The starting design is a 94-residue minibinder against coenzyme PQQ synthesis protein D (PqqD) from Actinomycetes.

Target sequence: MTIRLRDDVSLTETDDGSGVLLDERSGEYWQLNASGLTTLRMSLAGAAEQDIAGALVPEDPAGERVSLGRAVLDVRELVEQLVASGLVVRG

Starting binder: SPEENKPKGVKIKFIRLKKYELPLTEEEHEELAEELWREGEQTLREVMGFSEEEVEEIAKGAKVNIATKDGKLEPSFTVILPPKLKKKLEERFQ

Structure prediction before any mutation:
Amino acid sequence: MTIRLRDDVSLTETDDGSGVLLDERSGEYWQLNASGLTTLRMSLAGAAEQDIAGALVPEDPAGERVSLGRAVLDVRELVEQLVASGLVVRG
Amino acid sequence: SPEENKPKGVKIKFIRLKKYELPLTEEEHEELAEELWREGEQTLREVMGFSEEEVEEIAKGAKVNIATKDGKLEPSFTVILPPKLKKKLEERFQ
């Protein structure tokens, strides 16, 4: 199962590794911090939730004690938010 | 009524990995609010293209809201652009 950006959604990446999605249908802006952008990009590339979570744990300086299992659930929830917000679609 | 106050503002919504257990402590709330202010201003500057002076003016009327819905955080940064800046933004993104 893969995801894609909806056609009317554009992504702008900032120099600090954050991203902003513009939903041209609603005119709303959605900001992703660095970990959120990494999750989005890896999901668009078809990575499994476990691989995404594994990539995020060393990049979160405040989250060195976050277990991989918790991180997988958080990644899943973030992708669900992207779908529920109408920013991505499942293939 | 809410319709009289329906400003067509710009809202920046945030999607981020869960970092905190709910409910937030006051310290966690303050930390998150500071992050959202910083990220909202960055979006105004880097994505929407406003100058530092324009961002300072916009920020005077901006609000950060950290709401909870169905046990999940729904943070947002809301601004009401002065008409000149709203027109500038619309021309940039057509």

All structures and binding outcomes here are computed, not measured.

The binder's first strand pairs with a target strand, its Lys13 and Ile15 making backbone hydrogen bonds along target Tyr29 and Gln31. In the following loop, binder Leu17 rests against the target's helices and Glu21 forms a salt bridge with target Arg70. The binder's first helix lies across target Thr12, Thr14, Asp16 and Val20. Each mutant is built on the best design so far, called the parent sequence, and compared with it.

## Mutant 1

Binder Lys11, in the first strand, only grazes target Tyr29. If the binder takes on p.Lys11Ser, its engagement with the target is predicted to be enhanced. Serine makes the same marginal contact, so the interface offers no clear explanation. This mutant becomes the parent sequence.

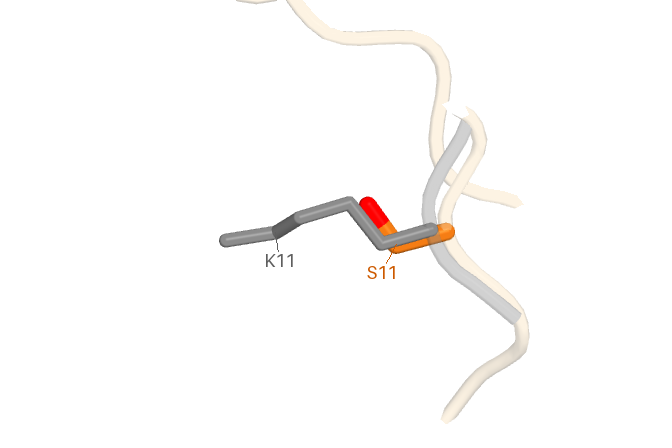
The p.Lys11Ser site, with the old side chain gray and the new one orange; target residues, blue in other close-ups, are too distant to appear. Only one of the repeated predictions is pictured each time, with dashes for its possible hydrogen bonds; the description keeps to bonds found in a majority of the models.

## Mutant 2

The replacement p.Lys13Arg alters a strand residue that forms a salt bridge with target Glu28 and lies against target Trp30. The variant is expected to associate about as readily as the parent sequence. Arginine keeps these contacts and the backbone pairing, suggesting that either long, positive side chain serves. It is not carried forward.

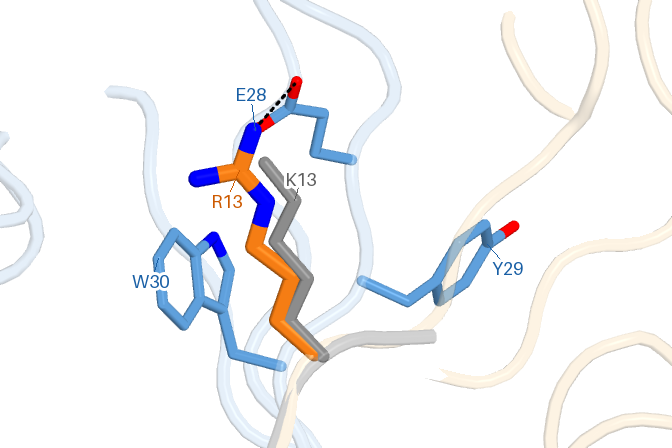
The p.Lys13Arg replacement beside target Glu28, Tyr29 and Trp30.

## Mutant 3

In p.Lys13Arg + p.Ile15Leu + p.Ala59Leu, the partner of target Glu28 changes along with binder Ile15, which nestles among target Trp30, Leu32, Leu78, Gln81 and Leu82. Binder Ala59, in the second helix, has no lasting target contact. The modelled complex is about as stable as before. Leu15 loses target Leu78 but covers the rest of the patch, Arg13 keeps the salt bridge, and Leu59 stays off the interface. The parent sequence stands.

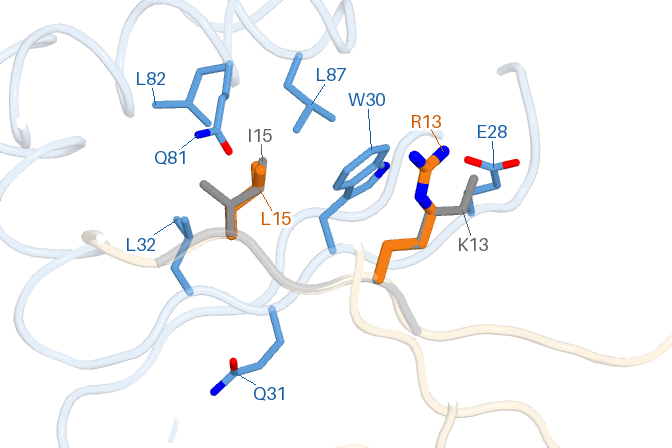
The p.Lys13Arg + p.Ile15Leu sites, with target Glu28, Trp30, Leu32 and Leu82.

## Mutant 4

The set p.Lys13Val + p.Glu46Tyr + p.Met48Ile changes the lysine paired with target Glu28 and two first-helix residues: Glu46, against target Thr14 and Asp15, and Met48, against target Tyr29. This variant is predicted to bind far worse and is dropped. It cannot be placed reliably on the target. Valine cannot form the salt bridge, but any of the three replacements may contribute.

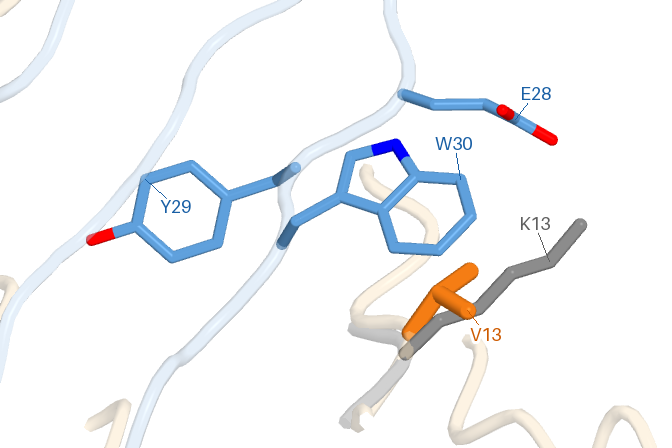
The p.Lys13Val site near target Glu28, Tyr29 and Trp30.

## Mutant 5

Binder Ile15 occupies the largely nonpolar patch around target Trp30, Leu32 and Leu78. With p.Ile15Ser, predicted binding suffers badly. Serine keeps the backbone bond to target Gln31 and adds a hydrogen bond to target Gln81, which apparently cannot repay the lost hydrophobic packing. Isoleucine stays.

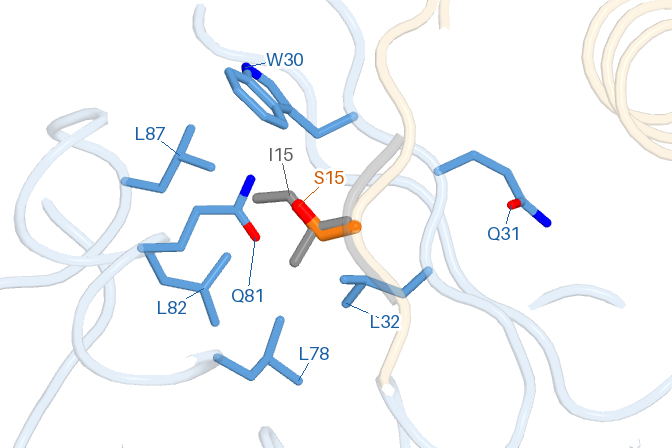
The p.Ile15Ser replacement among target Trp30, Leu32, Leu78 and Gln81.

## Mutant 6

The combination p.Ser11Lys + p.Lys13Arg + p.Lys18Arg involves Ser11, which brushes target Tyr29, Lys13, paired with target Glu28, and the loop residue Lys18, which has no stable partner. Compared with the parent sequence, this binder shows a gain in predicted affinity, and all three replacements are carried forward.

The restored Lys11 makes a backbone hydrogen bond with target Tyr29, Arg13 keeps the salt bridge, and Arg18 sits near the similarly charged target Arg70. Longer strand pairing may help, but no single replacement earns the credit: Arg13 alone is neutral, and Lys11 ranks below serine in the setting of mutant 1.

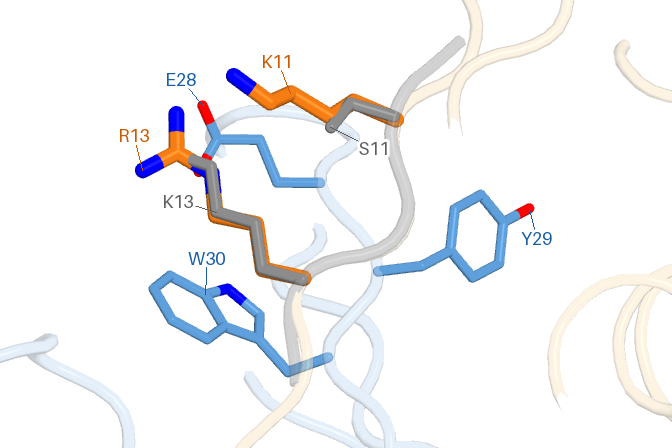
The p.Ser11Lys + p.Lys13Arg sites alongside target Glu28, Tyr29 and Trp30.

## Mutant 7

Binder Ile15 still sits against target Trp30 and the nearby leucines. If the binder takes on p.Ile15Lys, its engagement is expected to be severely impaired. No dependable bound structure emerges, though the cost of burying a charge in a nonpolar patch is a plausible cause. The mutant is set aside.

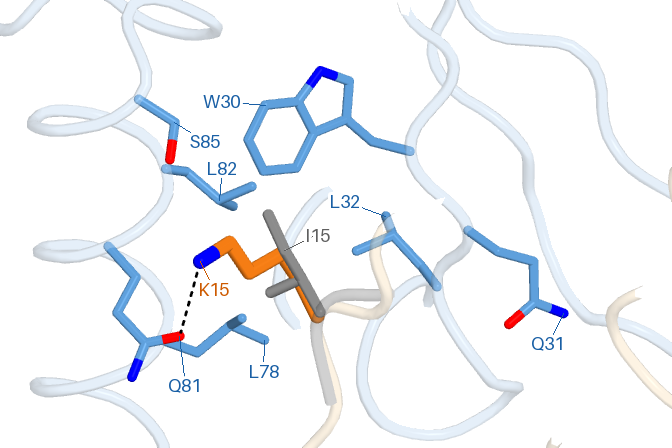
The p.Ile15Lys site with target Trp30, Leu32, Leu78 and Leu82.

## Mutant 8

Here p.Ile15Leu alone changes the residue in that same patch. The target is predicted to associate with this variant about as readily as with the parent sequence, which is retained. Leucine gives up target Leu78 but holds the other contacts, so similar size and hydrophobicity seem sufficient.

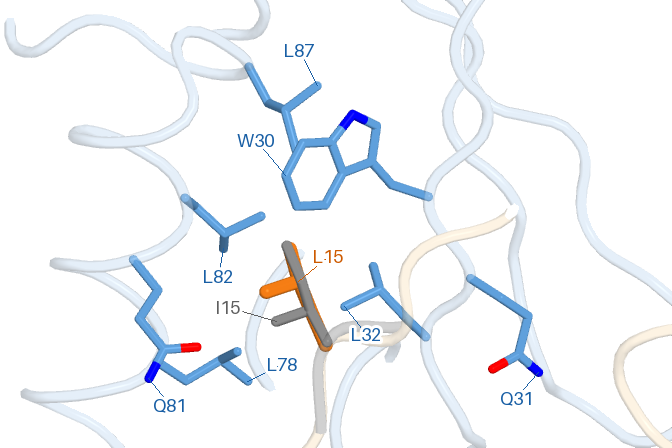
The p.Ile15Leu replacement facing target Trp30, Leu32, Leu78 and Leu82.

## Mutant 9

Binder Leu89, in the third helix, has only glancing contact with target Tyr29. Assuming the binder acquires p.Leu89Asp, the complex is predicted to be less stable. Aspartate remains peripheral, while binder Arg16 and Arg92 gain hydrogen bonds to target Gln31 and Tyr29, respectively. These contacts do not explain the decline; the charge might disturb the binder's own packing. Leucine is kept.

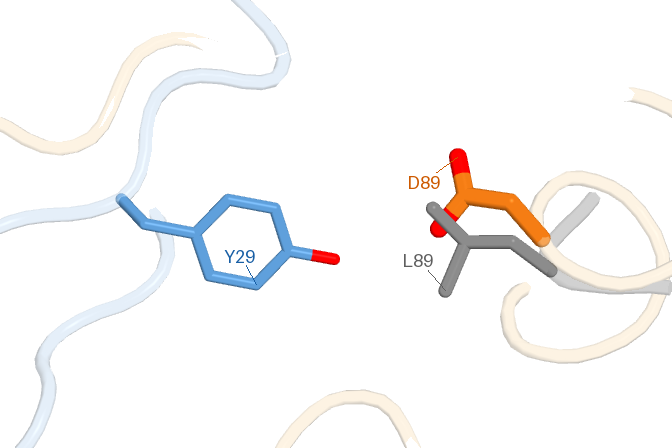
The p.Leu89Asp replacement near target Tyr29.

## Mutant 10

Binder Arg13 pairs with target Glu28 and leans on target Trp30. The p.Arg13Thr variant is computed to bind worse and is not kept. Threonine preserves the backbone bonds and the tryptophan contact, but the salt bridge is gone, probably accounting for much of the loss. Binder Glu46 also slips off target Thr14.

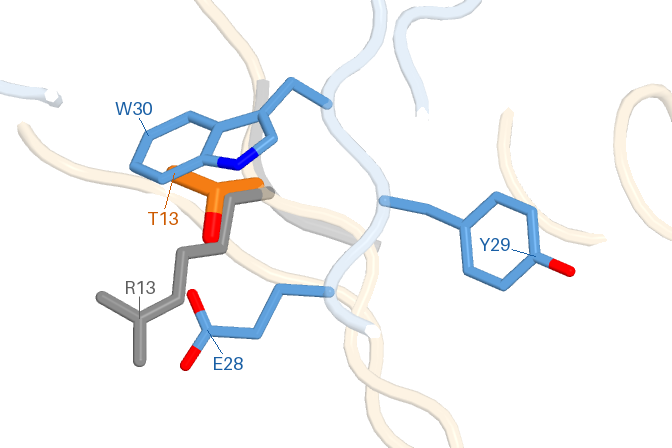
The p.Arg13Thr replacement opposite target Glu28, Tyr29 and Trp30.

## Mutant 11

The set p.Arg16Ser + p.Leu17Gln + p.Glu35Asn alters the loop residues Arg16, against target Asn33, and Leu17, against target Ser35, Asp74, Val75 and Leu78. Binder Glu35, in the first helix, just skims target Asn33. Predicted binding suffers greatly, and the parent sequence stands. The bound arrangement is too uncertain to read. A polar residue at position 17 may be costly, but its share cannot be separated.

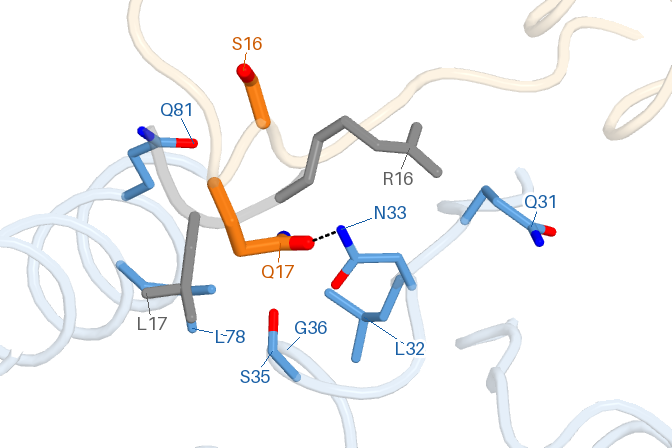
The p.Arg16Ser + p.Leu17Gln sites near target Asn33, Ser35 and Leu78.

## Mutant 12

In p.Val10Met + p.Leu17Val + p.Glu39Gln, loop residue Leu17 changes together with strand residue Val10, which touches target Tyr29, and first-helix Glu39, which hydrogen-bonds to target Gln31. Relative to the parent sequence, this binder shows a large loss of predicted affinity and is discarded. Met10 and Gln39 keep those partners, while Val17 no longer reaches target Val75. Poorer loop packing or the lost charge could matter, but neither is isolated.

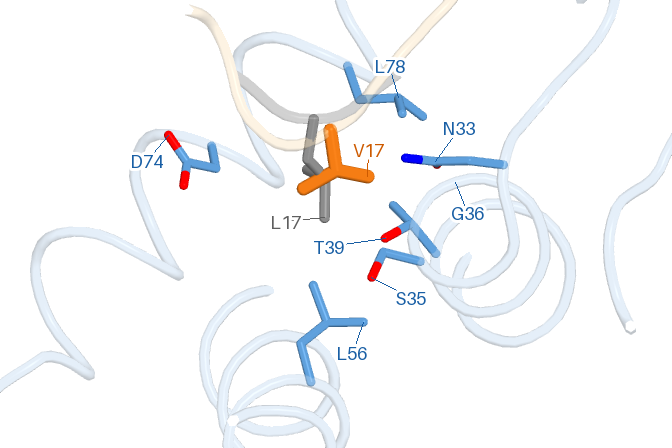
The p.Leu17Val site with target Ser35, Leu56, Asp74 and Leu78.

## Mutant 13

Binder Glu39 lies on target Gln31, close to the negative charge of target Asp16. With p.Glu39Arg, engagement is expected to be strongly impaired. Arginine still bonds to target Gln31 and also reaches target Asn33. Binder Lys19 and Gln42 gain links to target Glu77 and Gln31, respectively, while binder Glu21 loses its salt bridge to target Arg70. The longer, positive side chain may shift how the binder sits. It is not adopted.

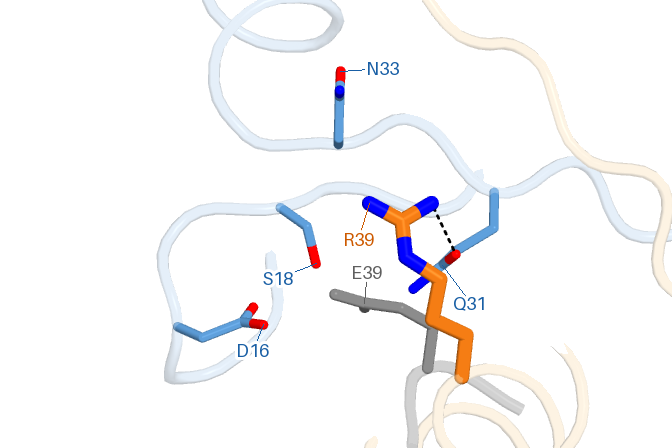
The p.Glu39Arg replacement beside target Asp16, Gln31 and Asn33.

## Mutant 14

Binder Leu17 spans target Ser35, Asp74, Val75 and Leu78. Assuming the binder acquires p.Leu17Ser, the modelled complex is less stable. Serine touches only target Asp74, and the salt bridge to target Arg70 disappears. New hydrogen bonds from binder Arg16 to target Gln31 and Gln81 seem unable to replace the nonpolar packing. Leucine remains.

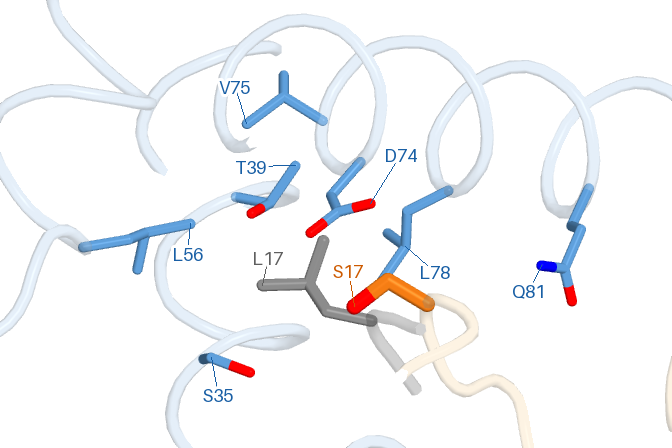
The p.Leu17Ser replacement among target Ser35, Asp74, Val75 and Leu78.

## Mutant 15

Binder Gln42, in the first helix, hydrogen-bonds to target Asp16. The p.Gln42Arg variant is predicted to bind about as well as the parent sequence. Arginine forms a salt bridge with that aspartate, and binder Arg16 gains a bond to target Gln31. The cost of desolvating the charges may cancel the benefit. Glutamine is retained.

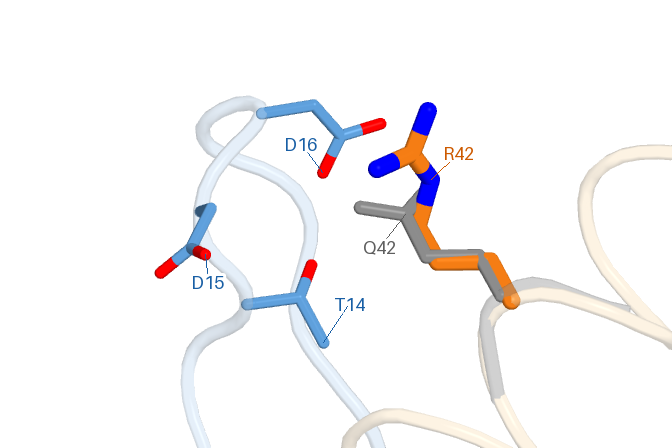
The p.Gln42Arg replacement next to target Thr14, Asp15 and Asp16.

## Mutant 16

Binder Arg13 supplies the positive partner for target Glu28. With p.Arg13Tyr, computed binding suffers heavily. Tyrosine hydrogen-bonds to that glutamate and lies against it and target Trp30, but the salt bridges to target Glu28 and Arg70 are both lost. A neutral ring appears a poor substitute for a flexible cation, and arginine stays.

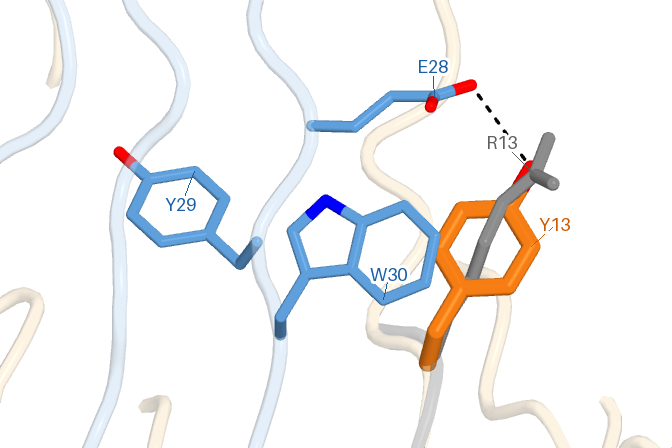
The p.Arg13Tyr replacement with target Glu28, Tyr29 and Trp30.

## Mutant 17

The replacement p.Glu39Asp shortens the helix residue that bonds to target Gln31 near target Asp16. Compared with the parent sequence, this binder shows a gain in predicted affinity and takes its place. Asp39 remains near target Asp16 and still touches target Gln31, but gives up its hydrogen bond, while binder Arg16 gains one to that glutamine. The shorter acid may leave room for this exchange, although the same arginine bond also appears in mutants that do not improve.

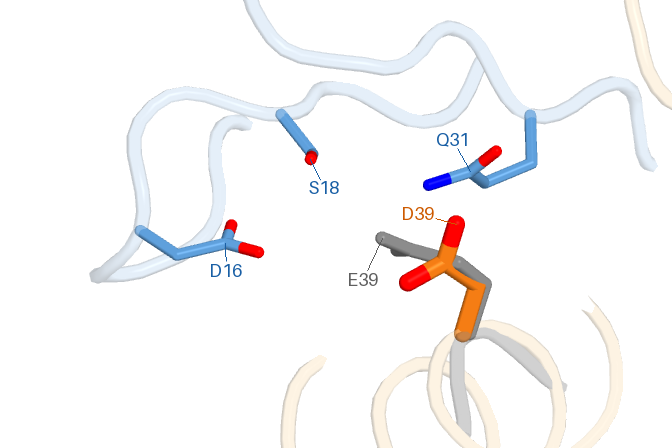
The p.Glu39Asp replacement near target Asp16, Ser18 and Gln31.

## Mutant 18

Binder Ile15 now contacts target Trp30, Leu32, Leu78 and Gln81. If the binder takes on p.Ile15Leu, its engagement is expected to be preserved. Leucine trades target Leu78 and Gln81 for Leu82 and keeps the backbone pairing, again suggesting that the patch accepts either shape. The parent sequence is unchanged.

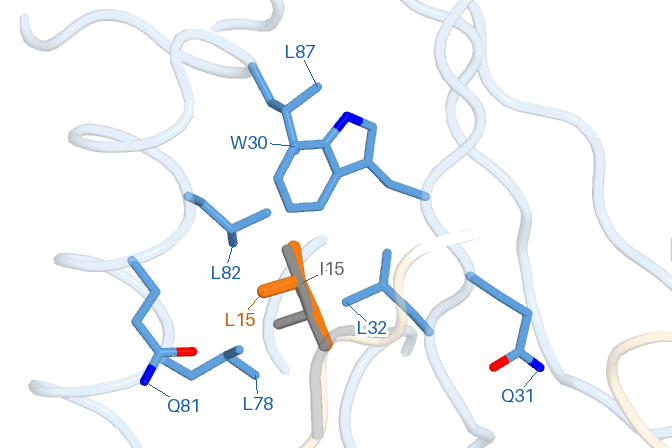
The p.Ile15Leu replacement amid target Trp30, Leu32, Leu78, Gln81 and Leu82.

## Mutant 19

Binder Arg18 lightly brushes target Asp74 and Glu77 from its loop. The p.Arg18His variant is predicted to associate about as readily as the parent sequence and is not carried forward. Histidine finds no lasting partner, and binder Leu17 loses touch with target Val75. Position 18 seems to contribute little directly.

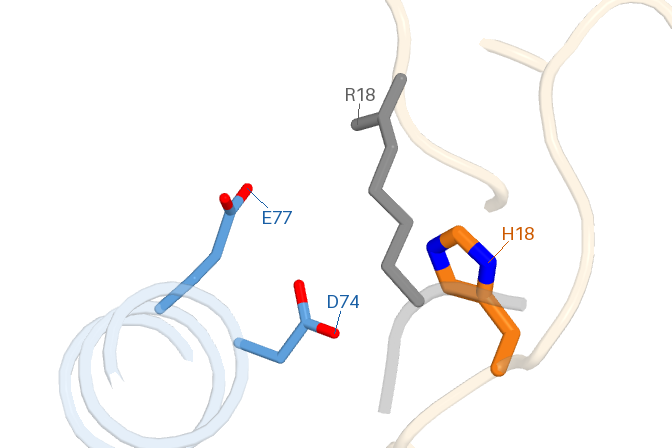
The p.Arg18His replacement near target Asp74 and Glu77.

## The resulting design

The best design is mutant 17, predicted to bind far better than the start and with a confidently modelled interface. Its net changes are p.Lys13Arg + p.Lys18Arg + p.Glu39Asp, since position 11 is back to lysine. Its interface also includes a salt bridge from binder Lys72 to target Glu77.

Final sequence: SPEENKPKGVKIRFIRLRKYELPLTEEEHEELAEELWRDGEQTLREVMGFSEEEVEEIAKGAKVNIATKDGKLEPSFTVILPPKLKKKLEERFQ

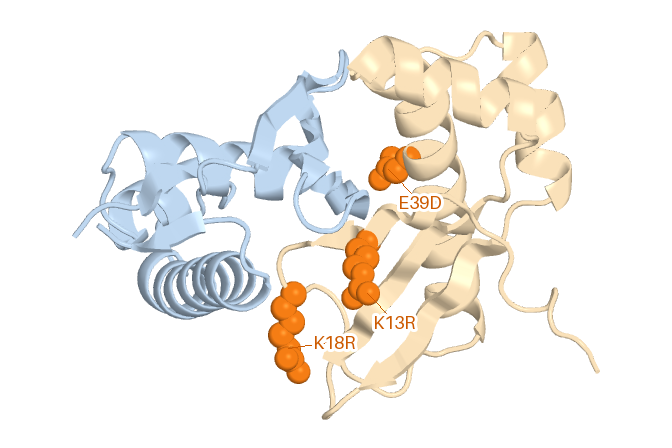
The whole final complex, with the target pale blue, the binder pale orange and side chains that differ from the start as orange spheres.

## What PqqD wants from a binder

The predictions favor a binder strand paired along target Tyr29 and Gln31, with suitable side chains on it, since backbone pairing survives in several poorer variants. Binder position 13 does best with arginine or lysine facing target Glu28. Position 15 needs a bulky aliphatic residue, isoleucine or leucine, against target Trp30 and Leu32. Leucine at position 17 extends the packing onto the target's helices, and a short acid is preferred at position 39, beside target Gln31. Positions 18 and 42 tolerate the alternatives tried.

The same predictions argue against serine or lysine at 15, serine at 17, threonine or tyrosine at 13, arginine at 39 and aspartate at the peripheral position 89. In these models, extra hydrogen bonds do not make up for lost hydrophobic packing or for losing the salt bridge to target Glu28.